Fitting a nanobody to a helical site on a bacterial transporter

This site asks a binder to handle oily and polar chemistry side by side. Its helices expose aromatic and aliphatic groups among amides and an acid, and a connecting loop carries a positive arginine. Covering the oily parts risks burying polar groups without partners.

The target is a bacterial transporter, possibly just one domain of it: MNSQANNPLHGVTLEKMLVALVDYYGWIGLGNLIRINCFNKDPSIKSSLKFLRKTPWARMQVEQLYLDSVNKPNFVQPNQVSGS

The starting binder is a nanobody: QVQLVESGGGLVQAGDSLRLSCAASGRTIKGYDMGWFRQALGKEREFVAVIFRLLGLTYYTDSVKGRFTISRDNAKNTVYLQMNSLKPEDTAVYYCARESDGFTDNVEGPSEYDYWGQGTQVTVSS

Folding the sequences together gives this model.
């Protein structure tokens, strides 16, 4: 595993990742990138978290999209756990 | 229409390796999730592995994790399944499949795939 200082997922909960992705892409953009129902049918943070927490293959796609997004222009990273 | 043709099956001994190929023709597999399923005699078709269109991410059924590797070569329009440390329980017909257009909550479900190959037999003796 990468060192703590170099891991963009360190201290970032699934909820924070999802909020950041929705803020950046919107539900429509996110749903086009990851084609699951909870991003496309009556989407909400709460319903999406419920599905993602129990669905490893979907969660891994969200995590990888977050990692690929952290360096994009105007992407706002959420507060880290210890520095919030 | 896409046509999928599996190859590389055969009869092997426990502990052996095999590499399956799934050649697609007619349409590209680029931009689609691609899966491998298997069906043992008298059983329902079951999920083995999927390779996602997004970033080459992969996901496996628990019984094959660490032994099987799914991969793709979009330029050759081909999907592969490398099967190592084969066990008699892996004996089945192996099918390649392409995801349906639309949204899915169950990548392991055969109904989430709309194109299927004819299958290739893998038989692992003890």
């Amino acid at each position: 595993m990468n060192s703590q200082a170099n891991n963009p997922l360190h201290g970032v909960t699934l909820e924070k990742m999802l909020v950041a992705l929705v803020d950046y892409y919107g539900w429509i953009g996110l749903g086009n990138l990851i084609r699951i129902n909870c991003f496309n049918k009556d989407p909400s943070i709460k319903s999406s978290l419920k599905f993602l927490r129990k669905t490893p293959w979907a969660r891994m796609q969200v995590e990888q999209l977050y990692l690929d997004s952290v360096n994009k222009p105007n992407f706002v990273q959420p507060n880290q756990v210890s520095g919030s | 229409q896409v046509q999928l043709v599996e190859s590389g099956g055969g009869l092997v001994q426990a502990g052996d390796s095999l590499r399956l190929s799934c050649a697609a023709s007619g349409r590209t597999i680029k931009g689609y999730d691609m899966g491998w399923f298997r069906q043992a005699l008298g059983k329902e078709r079951e999920f083995v592995a999927v390779i996602f269109r997004l970033l080459g991410l992969t996901y496996y059924t628990d019984s094959v994790k660490g032994r099987f590797t799914i991969s793709r070569d979009n330029a050759k329009n081909t999907v592969y399944l490398q099967m190592n440390s084969l066990k008699p329980e892996d004996t089945a017909v192996y099918y390649c499949a392409r995801e349906s257009d639309g949204f899915t909550d169950n990548v392991e479900g055969p109904s989430e795939y709309d194109y299927w190959g004819q299958g290739t037999q893998v038989t692992v003796s003890s």

Numbering runs sequentially along each chain, without an antibody scheme. All structures, and all judgments of whether binding rises, falls or holds, come from computation rather than measurement.

At the start, the binder's CDR2 loop lies mainly against the target's helix from W57 to D68, while CDR3 meets the target's R35 to N40, F51 and W57. Substitutions are always in the binder, and each candidate is built on the working design, the best so far.

What does F52N+G102I, spanning CDR2 and CDR3, do?

Result: Computed binding goes down sharply. The binder's F52 rests against the target's W57 and Q61, whereas asparagine only grazes Q61. I102 loses glycine's faint contact with the target's R35. Losing the ring is a plausible cause, though neither substitution is tested alone.

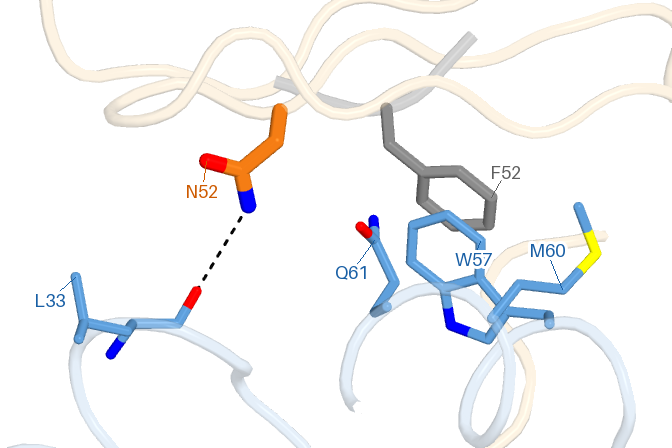
F52N near the target's L33, W57, M60 and Q61, with the old side chain gray, the new one orange and target residues blue. Dashes in these pictures mark polar contacts in a single prediction; the text goes by what most predictions agree on, which may be fewer bonds.

How does F52S+L54Y+L55H+Y59F, all in CDR2, fare?

Result: It is expected to be a much weaker binder. S52 keeps the target's W57 but loses Q61. Y54 leaves the target's I34 for L33 and L65 and hydrogen bonds to D68. H55 still meets the target's D68, and F59 adds M60 to W57. Removing F52 may again outweigh the gains, but the substitutions cannot be separated.

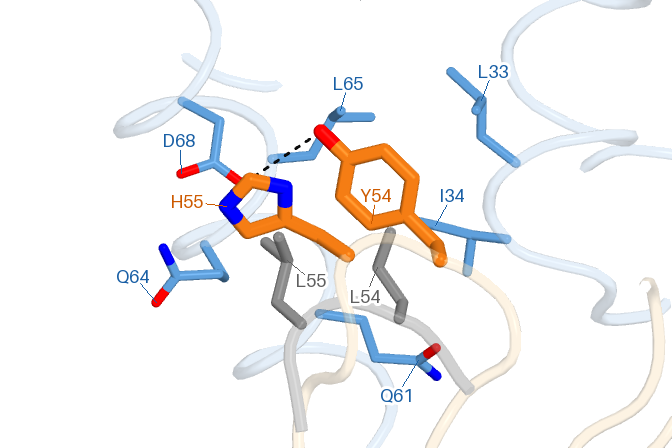
L54Y and L55H beside the target's L33, I34, L65 and D68.

What about T58E+G102T, in CDR2 and CDR3?

Result: Predicted binding is essentially unchanged. Before and after, position 58 only brushes the target's M60, and position 102 its R35. The binder's L57 gains contact with M60, but the starting sequence remains the working design.

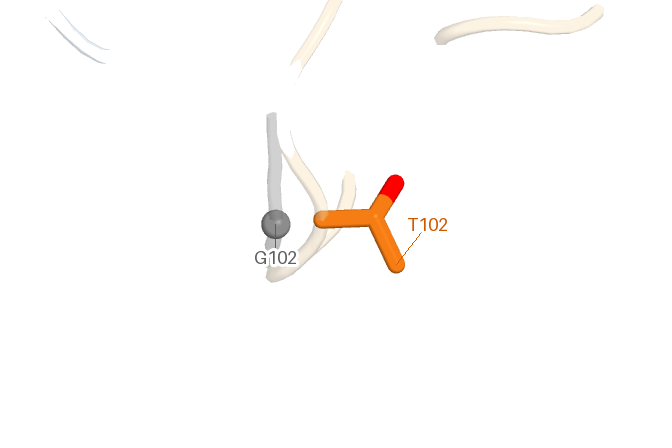
G102T, with no target residue close enough to draw.

What does L54Y in CDR2 do on its own?

Result: It is predicted to bind more tightly and becomes the working design. The tyrosine exchanges the target's I34 for L33 and L65, so its broad ring probably covers useful oily surface in this setting. The binder's F103 also reaches the target's G31, while the binder's D105 loses its hydrogen bond to the backbone of the target's N37.

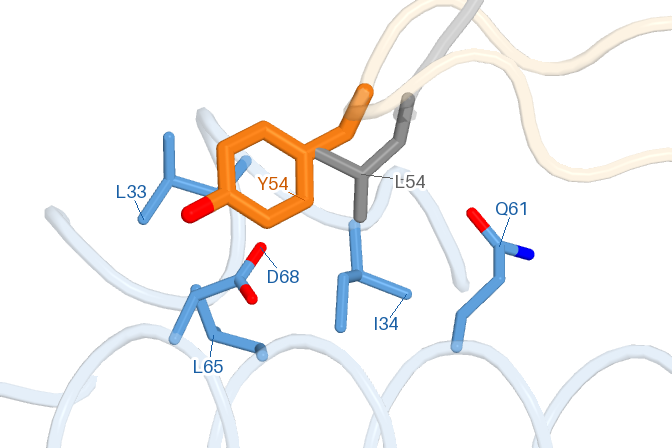
L54Y among the target's L33, I34, Q61, L65 and D68.

How does G31D, in the binder's CDR1, compare?

Result: The prediction stays about level, and the substitution is not kept. Neither glycine nor aspartate makes lasting contact with the target, so the new charge apparently finds no partner.

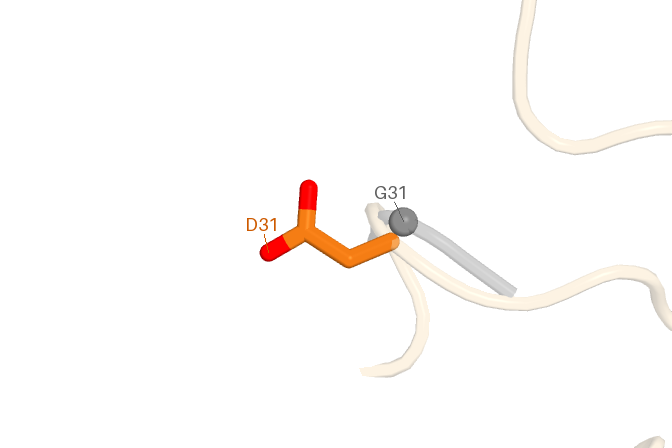
The binder's G31D, with no target residue near enough to show.

What follows from L55Y+G102R, in CDR2 and CDR3?

Result: Computed binding goes up, and both substitutions join the working design. Y55 keeps leucine's contacts with the target's Q64 and D68, takes over L65 from the binder's Y54, and hydrogen bonds to D68, a natural partner for a hydroxyl. R102 hardly touches the target's R35, but the neighboring binder residue D101 now forms a salt bridge with R35. Either substitution could contribute.

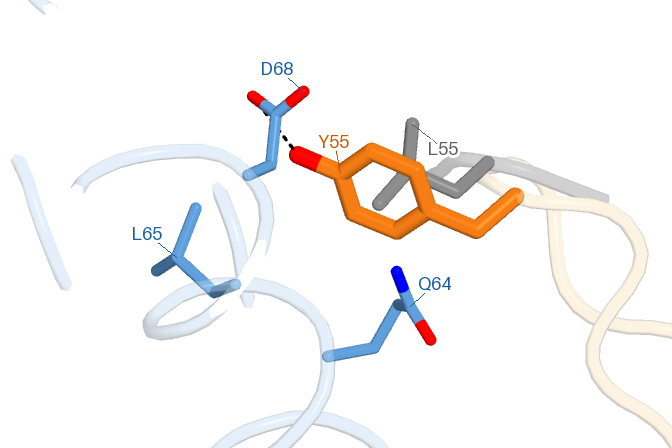
L55Y with the target's Q64, L65 and D68.

How does G31D+F103P, in CDR1 and CDR3, fare?

Result: It comes out behind in the prediction. P103 retains the target's I36, N37 and N40 but loses G31 and R35, which the binder's new D31 only skims. The binder's D101 loses a backbone hydrogen bond to the target's R35, while the binder's R53 and D105 regain bonds to the target's backbone. Reduced coverage at 103 may be the cost.

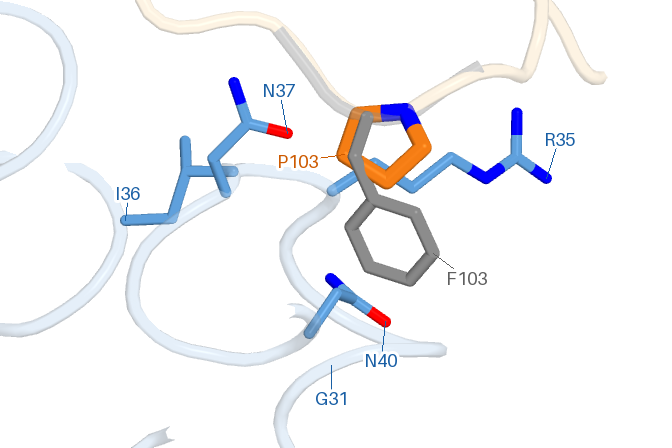
F103P facing the target's G31, R35, I36, N37 and N40.

What about Y55L+N106D, in CDR2 and CDR3?

Result: By the model, it is far less likely to bind. L55 loses the target's L65 and has no hydroxyl for D68. Position 106 stays at the fringe of the target's W57. The binder's D101 salt bridge disappears, as does F103's contact with the target's G31. The lost bonds or the added charge could be responsible.

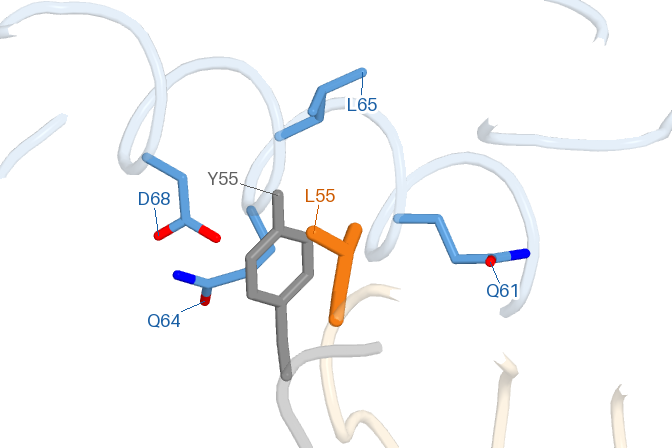
Y55L beside the target's Q61, Q64, L65 and D68.

What happens with Y54L+Y55L in CDR2?

Result: Computed binding holds roughly steady, and the working design keeps its tyrosines. L54 trades the target's L33 for I34, Q61 and L65, while L55 loses L65 and the bond to D68. The D101 salt bridge goes, but the binder's F52 reaches the target's M60 and its F103 reaches K41. Repacking may compensate, suggesting that each tyrosine's value depends on its neighbors.

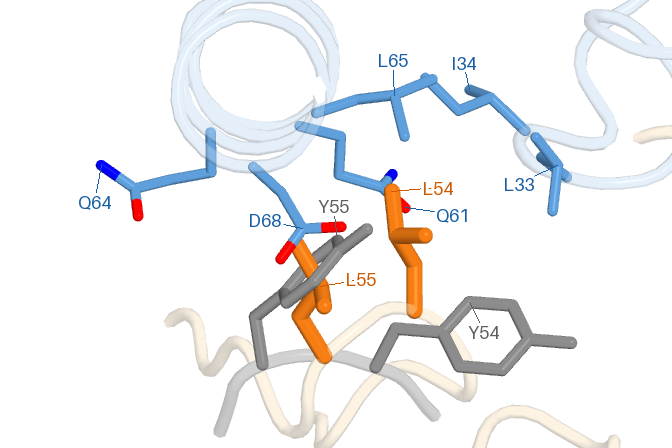
Y54L and Y55L among the target's L33, I34, Q61, Q64, L65 and D68.

How does L57T+R102W, in CDR2 and CDR3, compare?

Result: It is predicted to bind much more weakly. T57 contacts the target's Q61 and Q64 just as leucine does, and W102 finds no stable contact. The D101 salt bridge is lost, and the binder's F103 leaves the target's G31 and I36. This hints at a disturbed CDR3 without clearing L57T.

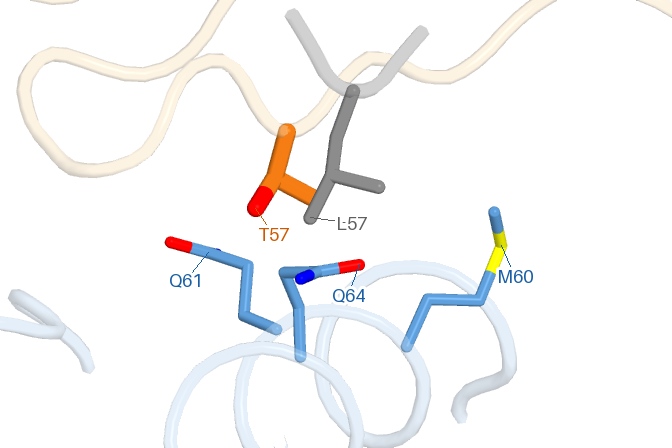
L57T near the target's M60, Q61 and Q64.

What does F103P in CDR3 do alone?

Result: Computed binding drops steeply. Proline again keeps the target's I36, N37 and N40 and gives up G31 and R35. With these neighbors, its compact ring apparently cannot replace phenylalanine's reach. The contacts do not clearly explain why the drop is milder alongside G31D.

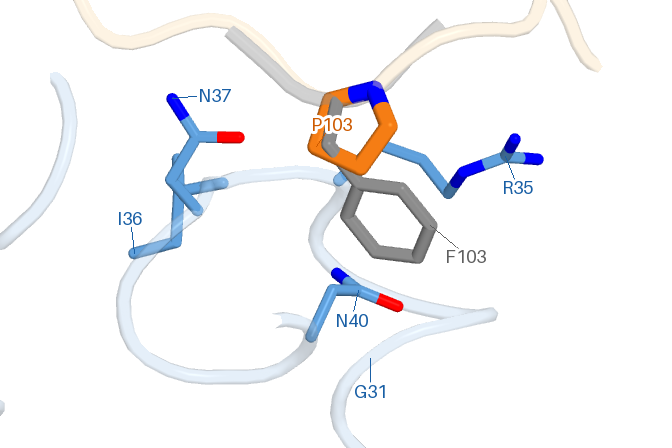
F103P with the target's G31, R35, I36, N37 and N40.

What about Y55L+T58A+F103S+T104P, across CDR2 and CDR3?

Result: It falls far behind in the prediction. L55 barely reaches the target, and position 58 remains peripheral. S103 hydrogen bonds to the target's N40 but loses G31 and R35. P104 leans on the target's R35 and W57 yet loses threonine's backbone hydrogen bonds to R35 and N37, as fits a residue with no backbone NH. A new salt bridge from the binder's E99 to the target's R35 does not appear to offset these losses.

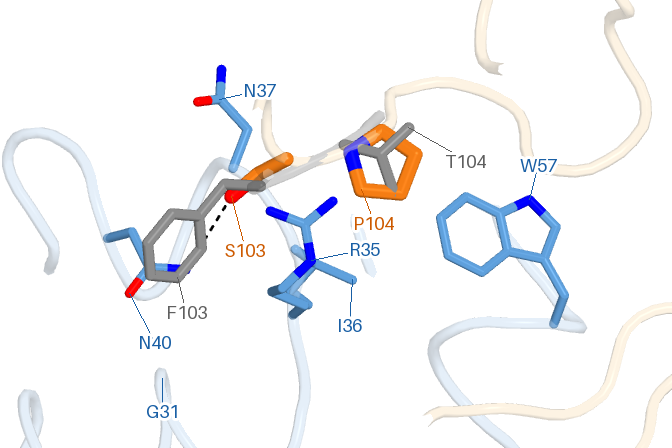
F103S and T104P near the target's R35, I36, N37, N40 and W57.

How does R102G in CDR3 fare?

Result: It is expected to be a weaker binder. Both residues only graze the target's R35, but the binder's D101 loses its salt bridge to R35. This isolates a benefit of arginine, which probably acts indirectly by helping to arrange the loop.

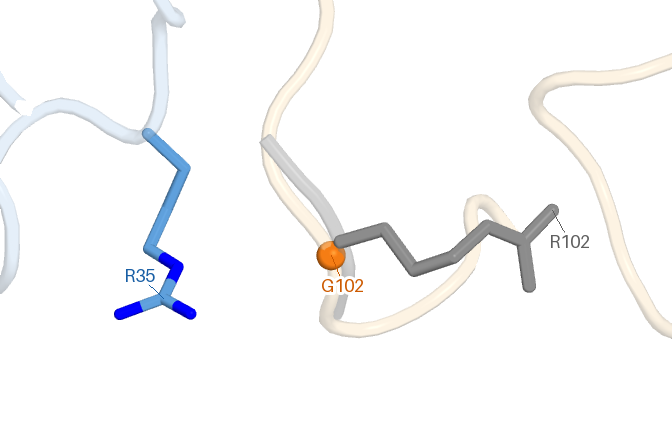
R102G next to the target's R35.

What follows from Y55L+F103A, in CDR2 and CDR3?

Result: The model makes it much less likely to bind. L55 touches the same target residues as tyrosine but cannot hydrogen bond to D68. A103 loses the target's G31 and keeps R35, I36, N37 and N40, presumably covering them more thinly. Either loss may matter.

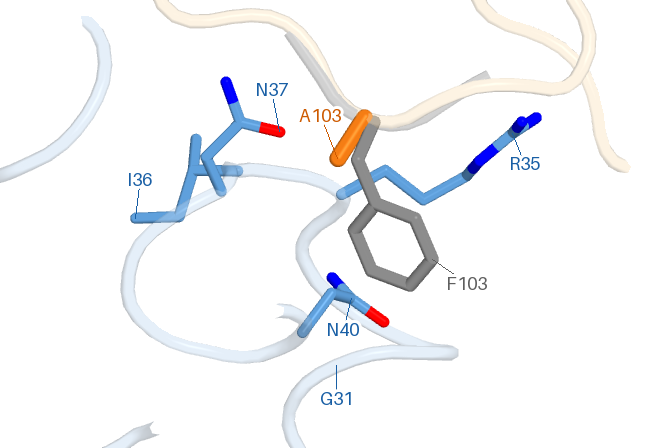
F103A opposite the target's G31, R35, I36, N37 and N40.

What does F103W+V107P in CDR3 do?

Result: Computed binding goes down by a wide margin. W103 keeps most of phenylalanine's contacts but loses the target's N37, and P107 meets the target's W57 as valine does. These small differences do not explain the drop, though bulk or backbone strain might.

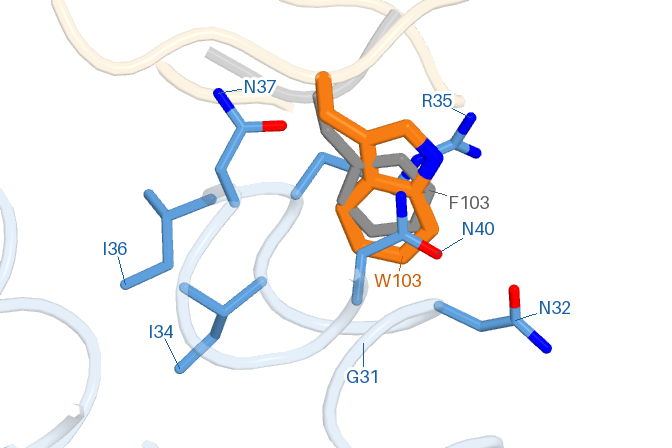
F103W among the target's G31, R35, I36, N37 and N40.

How does Y55N+G56N+F103P+G109A, across CDR2 and CDR3, compare?

Result: It comes out ahead in the prediction and becomes the working design. N55 leaves the target's L65 but keeps Q64 and a hydrogen bond to D68. The binder's Y54 shifts from the target's L33 to Q64 and L65, and also bonds to D68. P103 contacts the target's I36, N37 and N40 as in earlier candidates, while N56 and A109, like the glycines they replace, make no steady contact. The CDR2 rearrangement may outweigh proline's cost, and replacing glycines may stiffen the loops, but no single substitution can be credited.

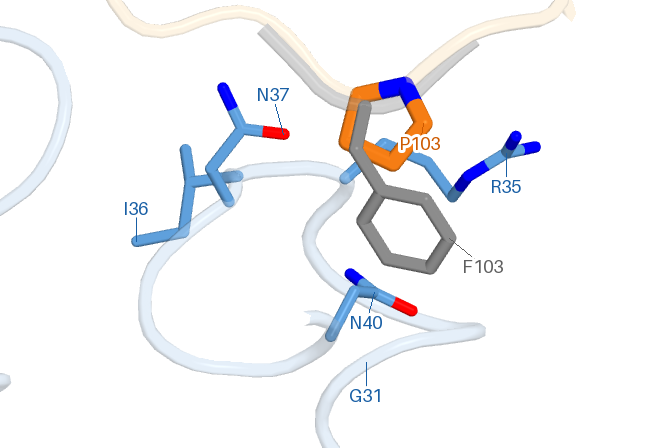
F103P alongside the target's G31, R35, I36, N37 and N40.

What about R53Q in CDR2?

Result: Predicted binding is about the same, so R53 stays. Glutamine removes a positive charge close to the target's R35 and hydrogen bonds to the backbone of the target's L33, but gives up arginine's packing against R35. The binder's G31 gains a backbone hydrogen bond to R35. These effects may cancel.

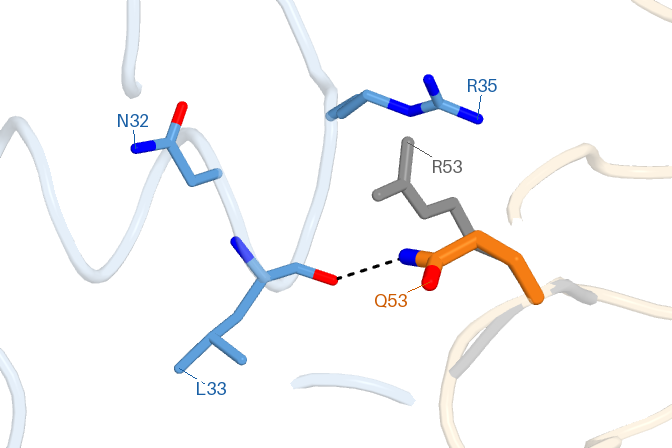
R53Q near the target's N32, L33 and R35.

The best design overall carries L54Y+L55N+G56N+G102R+F103P+G109A. It is predicted to bind far more tightly than the start, with a confidently modelled interface.

Its sequence is: QVQLVESGGGLVQAGDSLRLSCAASGRTIKGYDMGWFRQALGKEREFVAVIFRYNNLTYYTDSVKGRFTISRDNAKNTVYLQMNSLKPEDTAVYYCARESDRPTDNVEAPSEYDYWGQGTQVTVSS

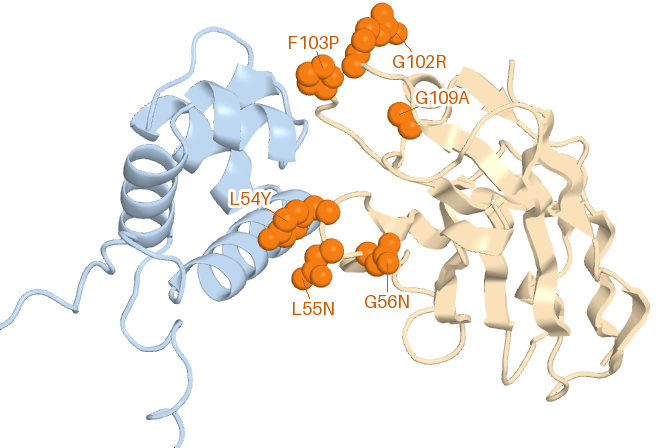
The final complex, with the target pale blue, the binder pale orange and side chains that differ from the start as orange spheres.

The predictions favor oily and aromatic cover for the target's helix: the binder's F52, Y59 and V107 around W57, and its L57 against Q61 and Q64. At 54 and 55, the favored pair is tyrosine and asparagine, both hydrogen bonding to the target's D68, with the ring covering L65. Two leucines also fare well in one setting, so these positions are best chosen together.

In CDR3, the predictions favor keeping the binder's T104 for its backbone bond to the target's R35, D105 against the target's N37 and F51, and arginine at 102 beside D101, although the final design shows no salt bridge there. Position 103 covers the target's I36, N37 and N40, and phenylalanine is preferred to proline unless the accompanying substitutions at 55, 56 and 109 are present. The predictions discourage small polar residues at 52, bulky hydrophobes at 102, proline at 104 or 107, and serine, alanine or tryptophan at 103, though all were tried only in combinations.